User: The target is DarP, a dual-action ribosomal maturation protein from sulfur-oxidizing symbionts, and the binder is a nanobody.

Target sequence: MKQMNDEESMDFDEEGVEVKSKSQVKRELLALKDLGADLVTLSTSQLTRLSLPEHLFTAVKSAQTMKKGALKRQLQYIGKLLRKEDADQIISNLESMRQPHKEEVAHLHQLEAWRDALIDGDEELLQEIITSHAQVDRQHLRQLIRQAGKEKEKEQSPKSARLLFQYLKSLTENEA

Starting nanobody: EVQLVESGGGLVQAGGSLRLSCVASGIIFSDTLMAWYRQPPGNERDWVATIAGDLTDYADSVKGRFTVSRDNAKNTLYLQMNSLEPEDTATYYCWDGARNIWGQGTLVTVSS

This is the structural model for those sequences.
Amino acid sequence: MKQMNDEESMDFDEEGVEVKSKSQVKRELLALKDLGADLVTLSTSQLTRLSLPEHLFTAVKSAQTMKKGALKRQLQYIGKLLRKEDADQIISNLESMRQPHKEEVAHLHQLEAWRDALIDGDEELLQEIITSHAQVDRQHLRQLIRQAGKEKEKEQSPKSARLLFQYLKSLTENEA
Amino acid sequence: EVQLVESGGGLVQAGGSLRLSCVASGIIFSDTLMAWYRQPPGNERDWVATIAGDLTDYADSVKGRFTVSRDNAKNTLYLQMNSLEPEDTATYYCWDGARNIWGQGTLVTVSS
Repeated sequence: MKQMNDEESMDFDEEGVEVKSKSQVKRELLALKDLGADLVTLSTSQLTRLSLPEHLFTAVKSAQTMKKGALKRQLQYIGKLLRKEDADQIISNLESMRQPHKEEVAHLHQLEAWRDALIDGDEELLQEIITSHAQVDRQHLRQLIRQAGKEKEKEQSPKSARLLFQYLKSLTENEA
Repeated sequence: EVQLVESGGGLVQAGGSLRLSCVASGIIFSDTLMAWYRQPPGNERDWVATIAGDLTDYADSVKGRFTVSRDNAKNTLYLQMNSLEPEDTATYYCWDGARNIWGQGTLVTVSS
């Protein structure tokens, strides 16, 4: 329960313009504060890719070294700076940046599934990989599968299984 | 365009050592799977060693004598060959597994 008497209701700078309700403004500021917190979690490289205005970039970088009350005040400041920016564009750019990571994780899980299925003798998958990847060396691929199978049967270190994964990764990530 | 060029081959006496180099252009080596193969005179090409990231593996015939390594800053793959035997006489090839690209080979002759 929080009672701030007057200052939050003093957003009447806009003469003759339709003014959002206090509840609307508060929800938007909370959303922008959350966006600011997301920005603070990013590396310098990631922040640079967002092409933020210098004053916003600096504010976010400063927040990364702050704790407790100082951080809370800085996030409020960042939220206010974000009101003057195209927040939807920044959110879209963040989502685009995160989408390649999600796709990468899904790709790695697919490669793990391929490795395991090949080791278990999935000949249909083997043929699909050979026909869909013209650069594959069939002899090398079969050698790795056979060696990984022997490692699994003998409960040995999965060196060949790891190399099989890396080979599959090499084939799929360098096709471009 | 990707090219692989091997060097460092030559004539060496049994028990000796050689270091082969494979310099790549047009690619970055850091985590791609690469290998060394060799082709003895009149025979088929045999696998020698594989490297992918920090992972390495070797044919039984060369374990303990050969070491594969990679210097990503120089875009170069190495094969250190120690305790060479006449049976190691072959043309040695560098192979890029991601693209199925072979170098031209470098001849190693080990005399008894």

Where do they meet?

Expert: On a mostly helical target surface between Gln135 and Asn174, numbering each chain sequentially rather than by an antibody scheme. All structures and binding effects here are computed, not measured.

The binder's CDR1 rests Leu33 against target His140 and Tyr167. CDR2 covers target Lys159, Arg162, Leu163 and Gln166, while CDR3 reaches from target Gln135 across to Ser170 and Asn174. The binder's framework also touches, through Tyr37 and Trp47.

User: Binder Asn100, in CDR3, lies against target Gln135 and hydrogen-bonds to its backbone. Is Asn100Gly beneficial, detrimental or neutral?

Expert: Beneficial, as predicted, and this design becomes the current lead. Gly100 only grazes target Gln135, but binder Ala98 gains a backbone hydrogen bond to that residue. Glycine's flexibility may let the loop settle better.

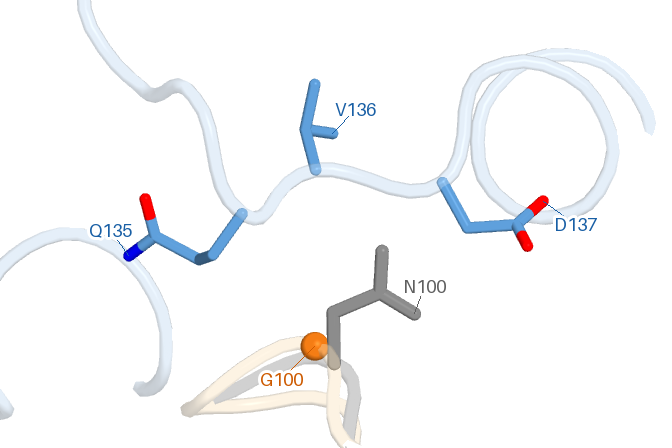
Asn100Gly, with the old side chain gray, the new residue orange, and target Gln135, Val136 and Asp137 blue. Here and below, any dashes link polar atoms that lie close in one sampled model; some don't hold up in repeat predictions, and the text doesn't count them.

User: Binder Ala98 also touches target Ser170 and Asn174. Does Ala98Thr make the association less stable?

Expert: Yes, much less stable in the model. Threonine keeps both contacts and hydrogen-bonds to target Ser170, but its backbone bond to Gln135 disappears. Binder Leu33 also loses a backbone bond to target Ser170, and binder Asp57 a salt bridge to target Lys159. Extra bulk probably disturbs the wider fit.

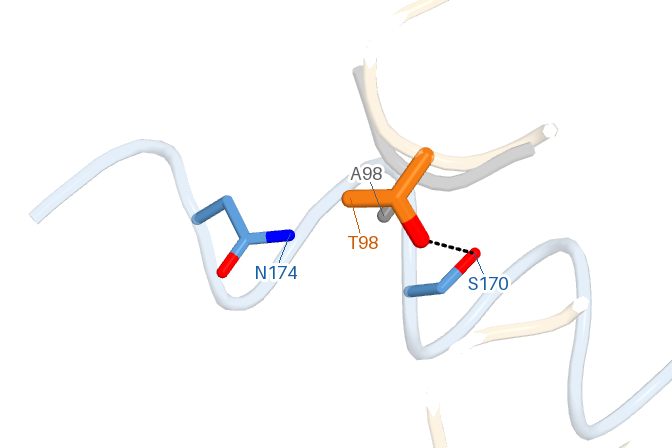
Ala98Thr beside target Ser170 and Asn174.

User: Binder Asp57, in CDR2, has that salt bridge and touches target Leu163. Is binding impaired by Asp57Leu?

Expert: Yes, predicted binding is severely impaired. Leucine still meets target Leu163, and binder Thr56 gains a backbone hydrogen bond to target Lys159. That apparently cannot replace aspartate's combination of charge pairing and close packing against the lysine.

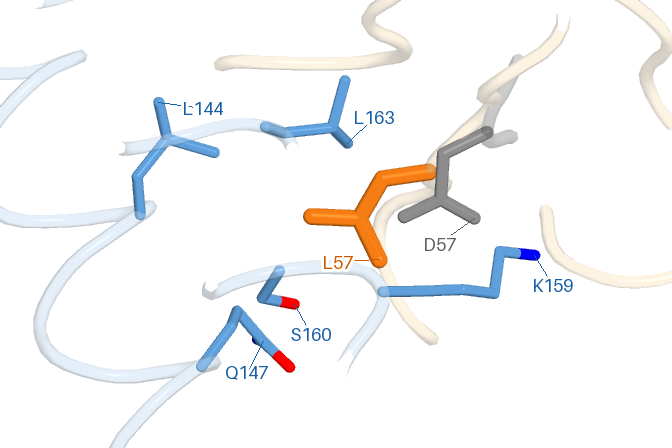
Asp57Leu with target Lys159, Ser160 and Leu163.

User: Nearby, binder Leu55 leans on target Arg162 and Leu163. Would Leu55Asp tighten or loosen the grip?

Expert: It is expected to loosen it greatly, and no reliable binding arrangement emerges. Although an acid near arginine looks attractive, this spot probably needs nonpolar contact with the target's leucine and the arginine's hydrocarbon stem.

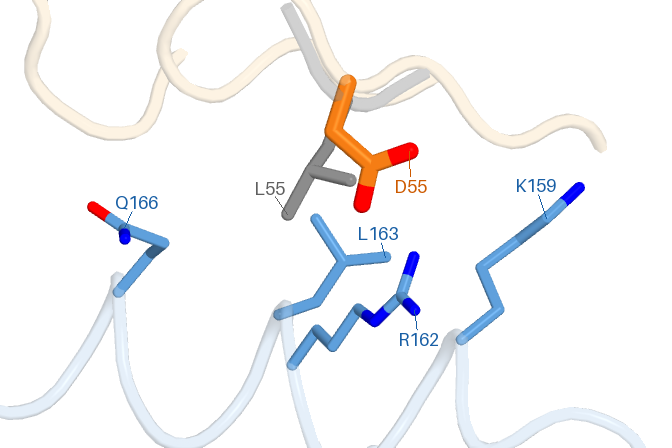
Leu55Asp laid onto the earlier pose, near target Arg162 and Leu163.

User: Which label fits Leu55Tyr at the same spot: beneficial, detrimental or neutral?

Expert: Detrimental, by prediction. The nanobody docks differently, with tyrosine hydrogen-bonding to target Thr44 and Lys61 and lying against Phe57 and Lys61. The ring may fit poorly where leucine sits.

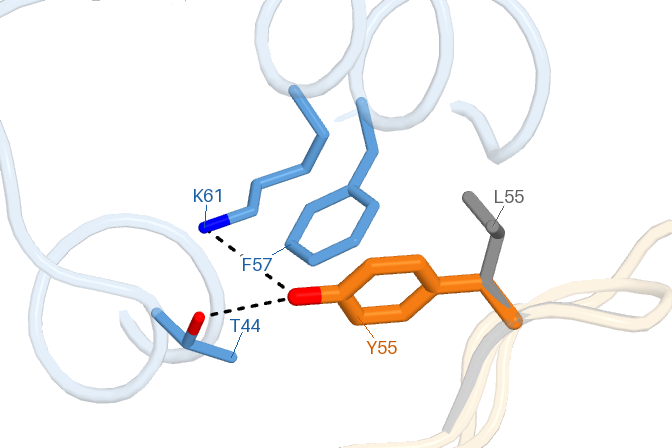
Leu55Tyr with target Thr44, Phe57 and Lys61, the old binder laid onto the new pose.

User: Binder Gly97, in CDR3, just brushes target Gln135, Tyr167 and Leu171. Does Gly97Gln destabilize the association?

Expert: Yes, the computed association is far less stable. With no trustworthy pose, contacts cannot explain why, but the loop may need glycine's small size or backbone freedom.

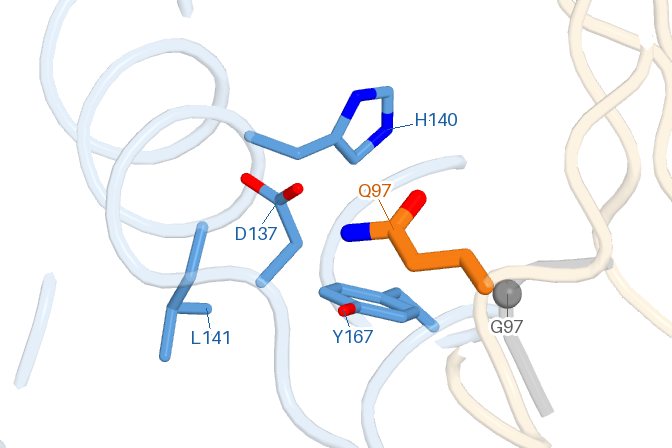
Gly97Gln laid onto the earlier pose, near target Asp137, His140 and Tyr167.

User: Back at binder Ala98, beside target Ser170 and Asn174, does Ala98Val impair binding?

Expert: Yes, heavily in the prediction, which cannot place the nanobody with confidence. Valine's branched side chain plausibly crowds a spot suited to a methyl group.

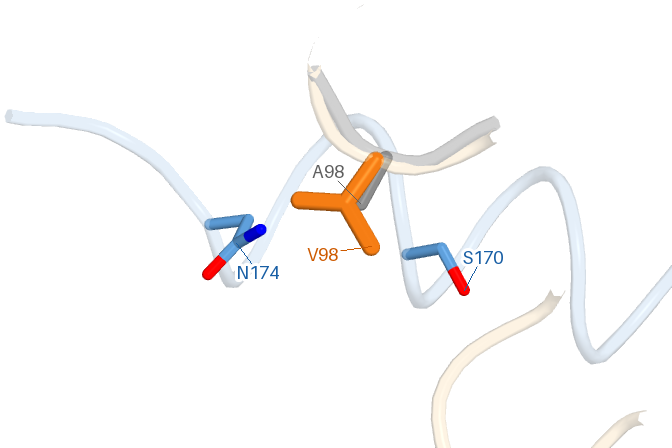
Ala98Val laid onto the earlier pose, beside target Ser170 and Asn174.

User: Would Ala98Leu, which branches farther from the backbone, tighten or loosen the grip?

Expert: Loosen it sharply, according to the model, again without a dependable pose. Moving the branch outward does not seem to make the bulk acceptable.

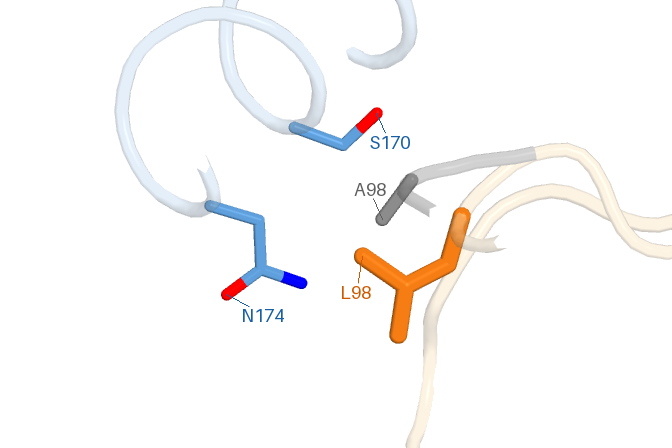
Ala98Leu with target Ser170 and Asn174.

User: Binder Arg99, in CDR3, makes only glancing contact with target Gln135 and Asn174. Is Arg99Asn beneficial, detrimental or neutral?

Expert: The predicted effect is detrimental. Asparagine skims the same residues, but binder Ala98 loses contact with target Asn174. A long, basic side chain here may help position its neighbor.

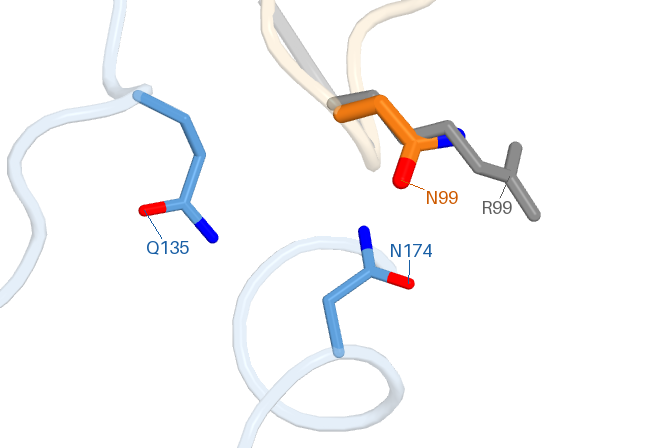
Arg99Asn near target Gln135 and Asn174.

User: Does Asp57Met, replacing the binder's acid beside target Lys159 and Leu163, make the complex less stable?

Expert: Yes, the modelled complex is much less stable. Methionine touches target Leu163 but neither pairs with nor rests against Lys159. As with leucine, nonpolar contact alone appears insufficient.

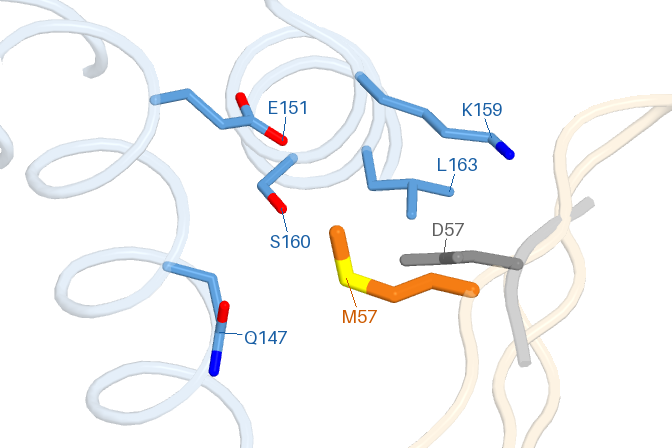
Asp57Met with target Gln147, Lys159 and Leu163.

User: In the current lead, binder Leu33 sits against target Tyr167 and makes a backbone hydrogen bond to Ser170. Is binding impaired by Leu33Ser?

Expert: Yes, a large impairment is predicted. The nanobody adopts another pose, with serine against target Phe57. Serine has the same backbone, so the likelier cause is losing leucine's hydrophobic contact with the tyrosine ring.

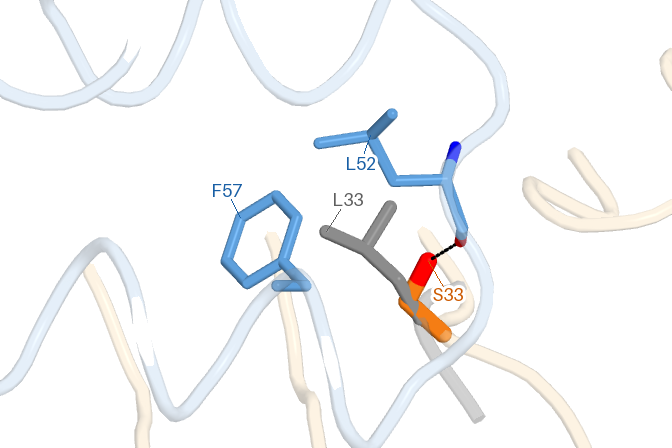
Leu33Ser with target Leu52 and Phe57, the old binder laid onto the new pose.

User: Ala98Tyr puts a ring at the binder position facing target Ser170 and Asn174. Is the grip tighter or looser?

Expert: Looser in the model, though less drastically than with the other replacements here. The binder relocates, setting tyrosine against target Leu52 and Pro53, which suggests the original site lacks room for it.

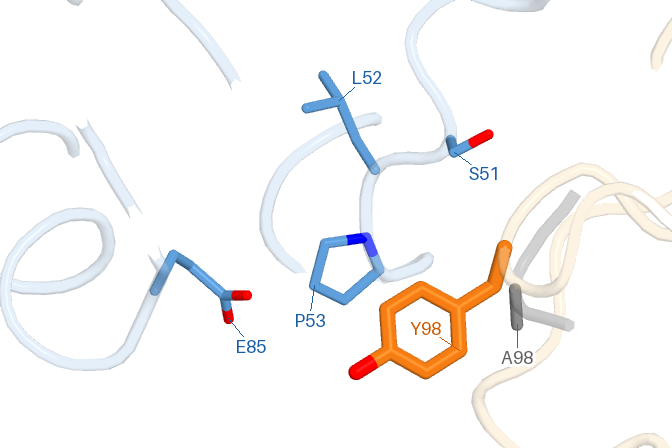
Ala98Tyr with target Leu52 and Pro53, the old binder laid onto the new pose.

User: How would you label Gly97Val, where the binder's glycine lightly touches target Gln135, Tyr167 and Leu171?

Expert: Detrimental to predicted binding. Valine meets target Ser170 and Leu171, and the pose shifts. Binder Tyr37 moves its hydrogen bond from target His140 to Asp137, and binder Thr56 gains a backbone bond to target Lys159. However, binder Trp95 comes away from target His140 and Tyr167, and that lost aromatic packing probably outweighs the gains.

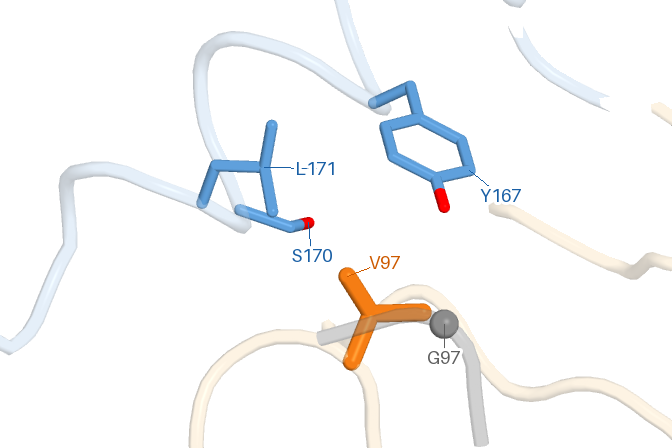
Gly97Val with target Tyr167, Ser170 and Leu171.

User: Asp57Glu keeps the binder's negative charge opposite target Lys159. Does the association become less stable?

Expert: Yes, it is computed to be far less stable. The salt bridge survives, but packing against target Lys159 and Leu163 is lost. Aspartate's shorter reach seems to matter along with its charge.

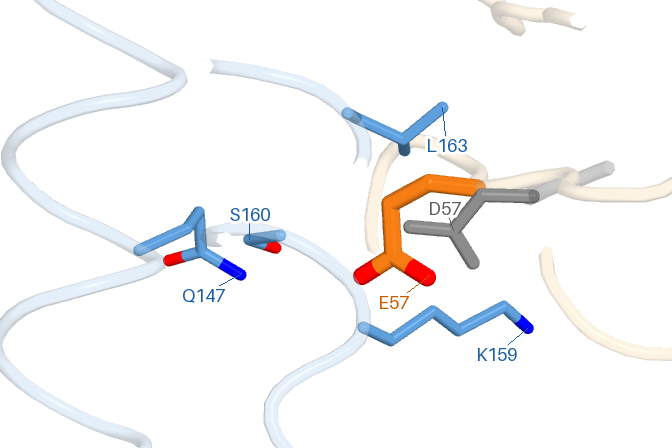
Asp57Glu with target Lys159, Ser160 and Leu163.

User: Is binding impaired by Arg99Lys, at the binder position that skims target Gln135 and Asn174?

Expert: No, predicted binding is about the same. Lysine hydrogen-bonds to the backbone of target Asn174 without clear benefit, and its similar length and charge may let it stand in for arginine. The current lead still carries only Asn100Gly.

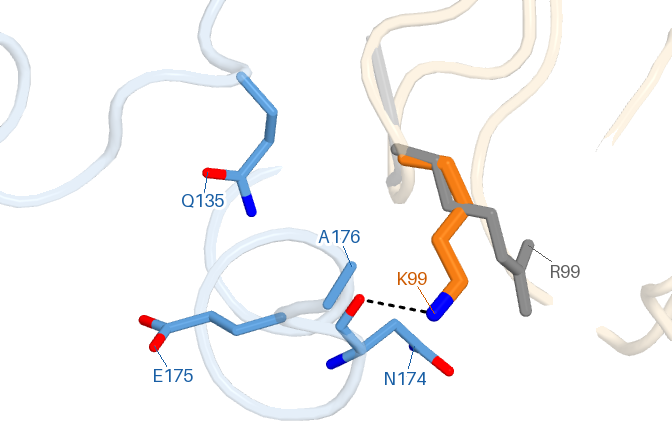
Arg99Lys near target Gln135, Asn174 and Glu175.

User: Binder Phe29, in CDR1, has no consistent target contact. Would Phe29Pro tighten or loosen the grip?

Expert: Tighten it, the model predicts, and this design becomes the current lead. Proline makes no lasting contact either, but binder Leu33 now reaches target Leu163. Proline restricts the backbone and may shape the loop favorably, though removing the phenyl ring could also matter.

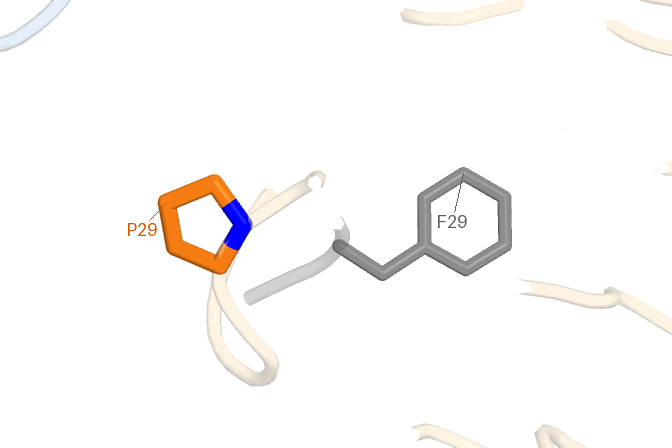
Phe29Pro, the old binder laid onto the new pose, with no target residue close enough to draw.

User: On that lead, is Gly97Trp, at the binder's faint contact with target Gln135, Tyr167 and Leu171, beneficial, detrimental or neutral?

Expert: Strongly detrimental in the prediction, with no convincing docked arrangement. Together with glutamine and valine, tryptophan suggests that this part of the loop tolerates side chains poorly.

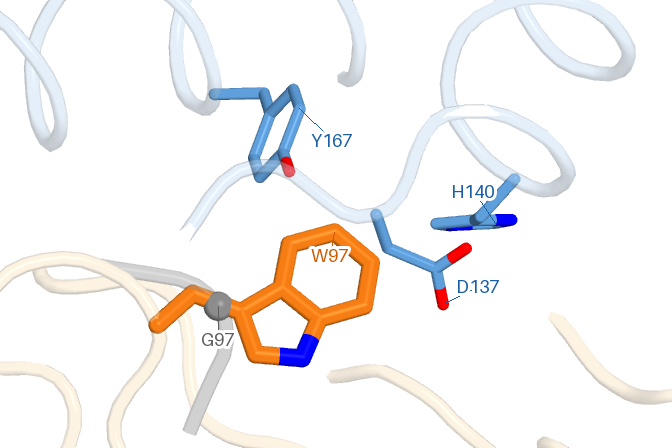
Gly97Trp with target Asp137, His140 and Tyr167.

User: Binder Gly100 hardly reaches target Gln135. Does Gly100Arg make the association less stable?

Expert: Yes, expected stability falls a long way. Arginine lies against target Gln135 and Leu171 and hydrogen-bonds to the target backbone at Ser170, Leu171 and Glu173, but the pose shifts. Binder Leu33 gains target Gln166 while losing Leu163 and its bond to Ser170, and binder Asp31 loses a salt bridge to target Lys169. The new CDR3 bonds appear to come at CDR1's expense.

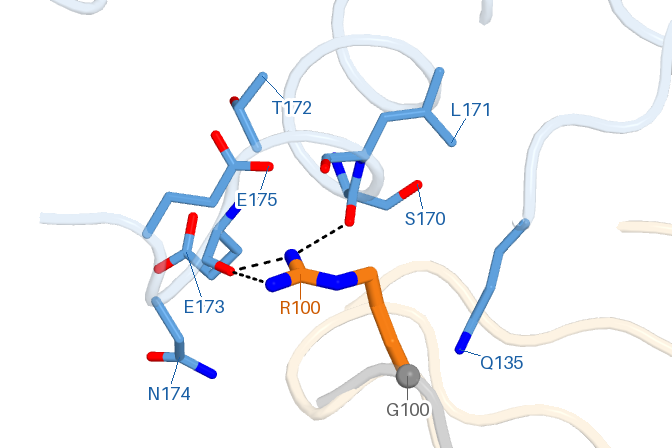
Gly100Arg with target Gln135, Ser170, Leu171 and Glu173, the old binder laid onto the new pose.

User: Which design is best overall?

Expert: The one carrying Asn100Gly and Phe29Pro. It is predicted to bind far better than the starting nanobody, with moderate confidence in the modelled interface.

Final sequence: EVQLVESGGGLVQAGGSLRLSCVASGIIPSDTLMAWYRQPPGNERDWVATIAGDLTDYADSVKGRFTVSRDNAKNTLYLQMNSLEPEDTATYYCWDGARGIWGQGTLVTVSS

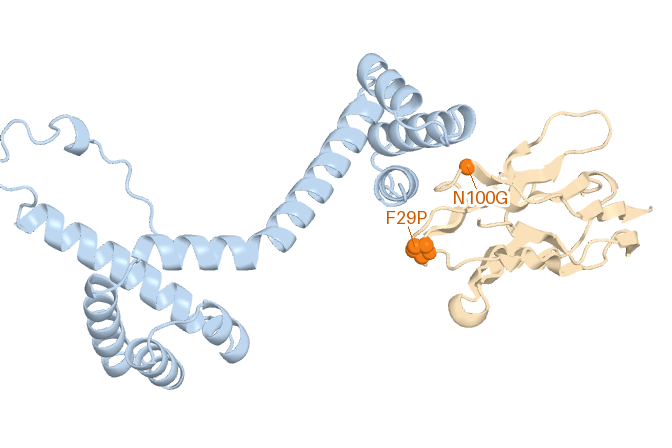
The whole final complex, with the target pale blue, the binder pale orange, and Phe29Pro and Asn100Gly as orange spheres.

User: What does this target want from a binder?

Expert: The predictions favor hydrophobic side chains against its helices: binder Leu33 on target Leu163 and Tyr167, binder Leu55 on target Arg162 and Leu163, and binder Trp95 on target Asp137, His140 and Tyr167. Alongside them, binder Asp57 supplies a short acid for target Lys159.

Binder Asp31 pairs with target Lys169, and binder Tyr37, Trp47 and Ala52 meet target His140, Gln143 and Gln166, respectively. No replacement tests those positions or Trp95, so their preferences are less certain.

In the binder's loops, the predictions favor glycine at 97 and 100, alanine at 98, arginine or lysine at 99, and proline at 29. They disfavor enlarging those small CDR3 residues, making Leu33 or Leu55 polar, lengthening or neutralizing Asp57, and adding local hydrogen bonds that displace the rest of the interface.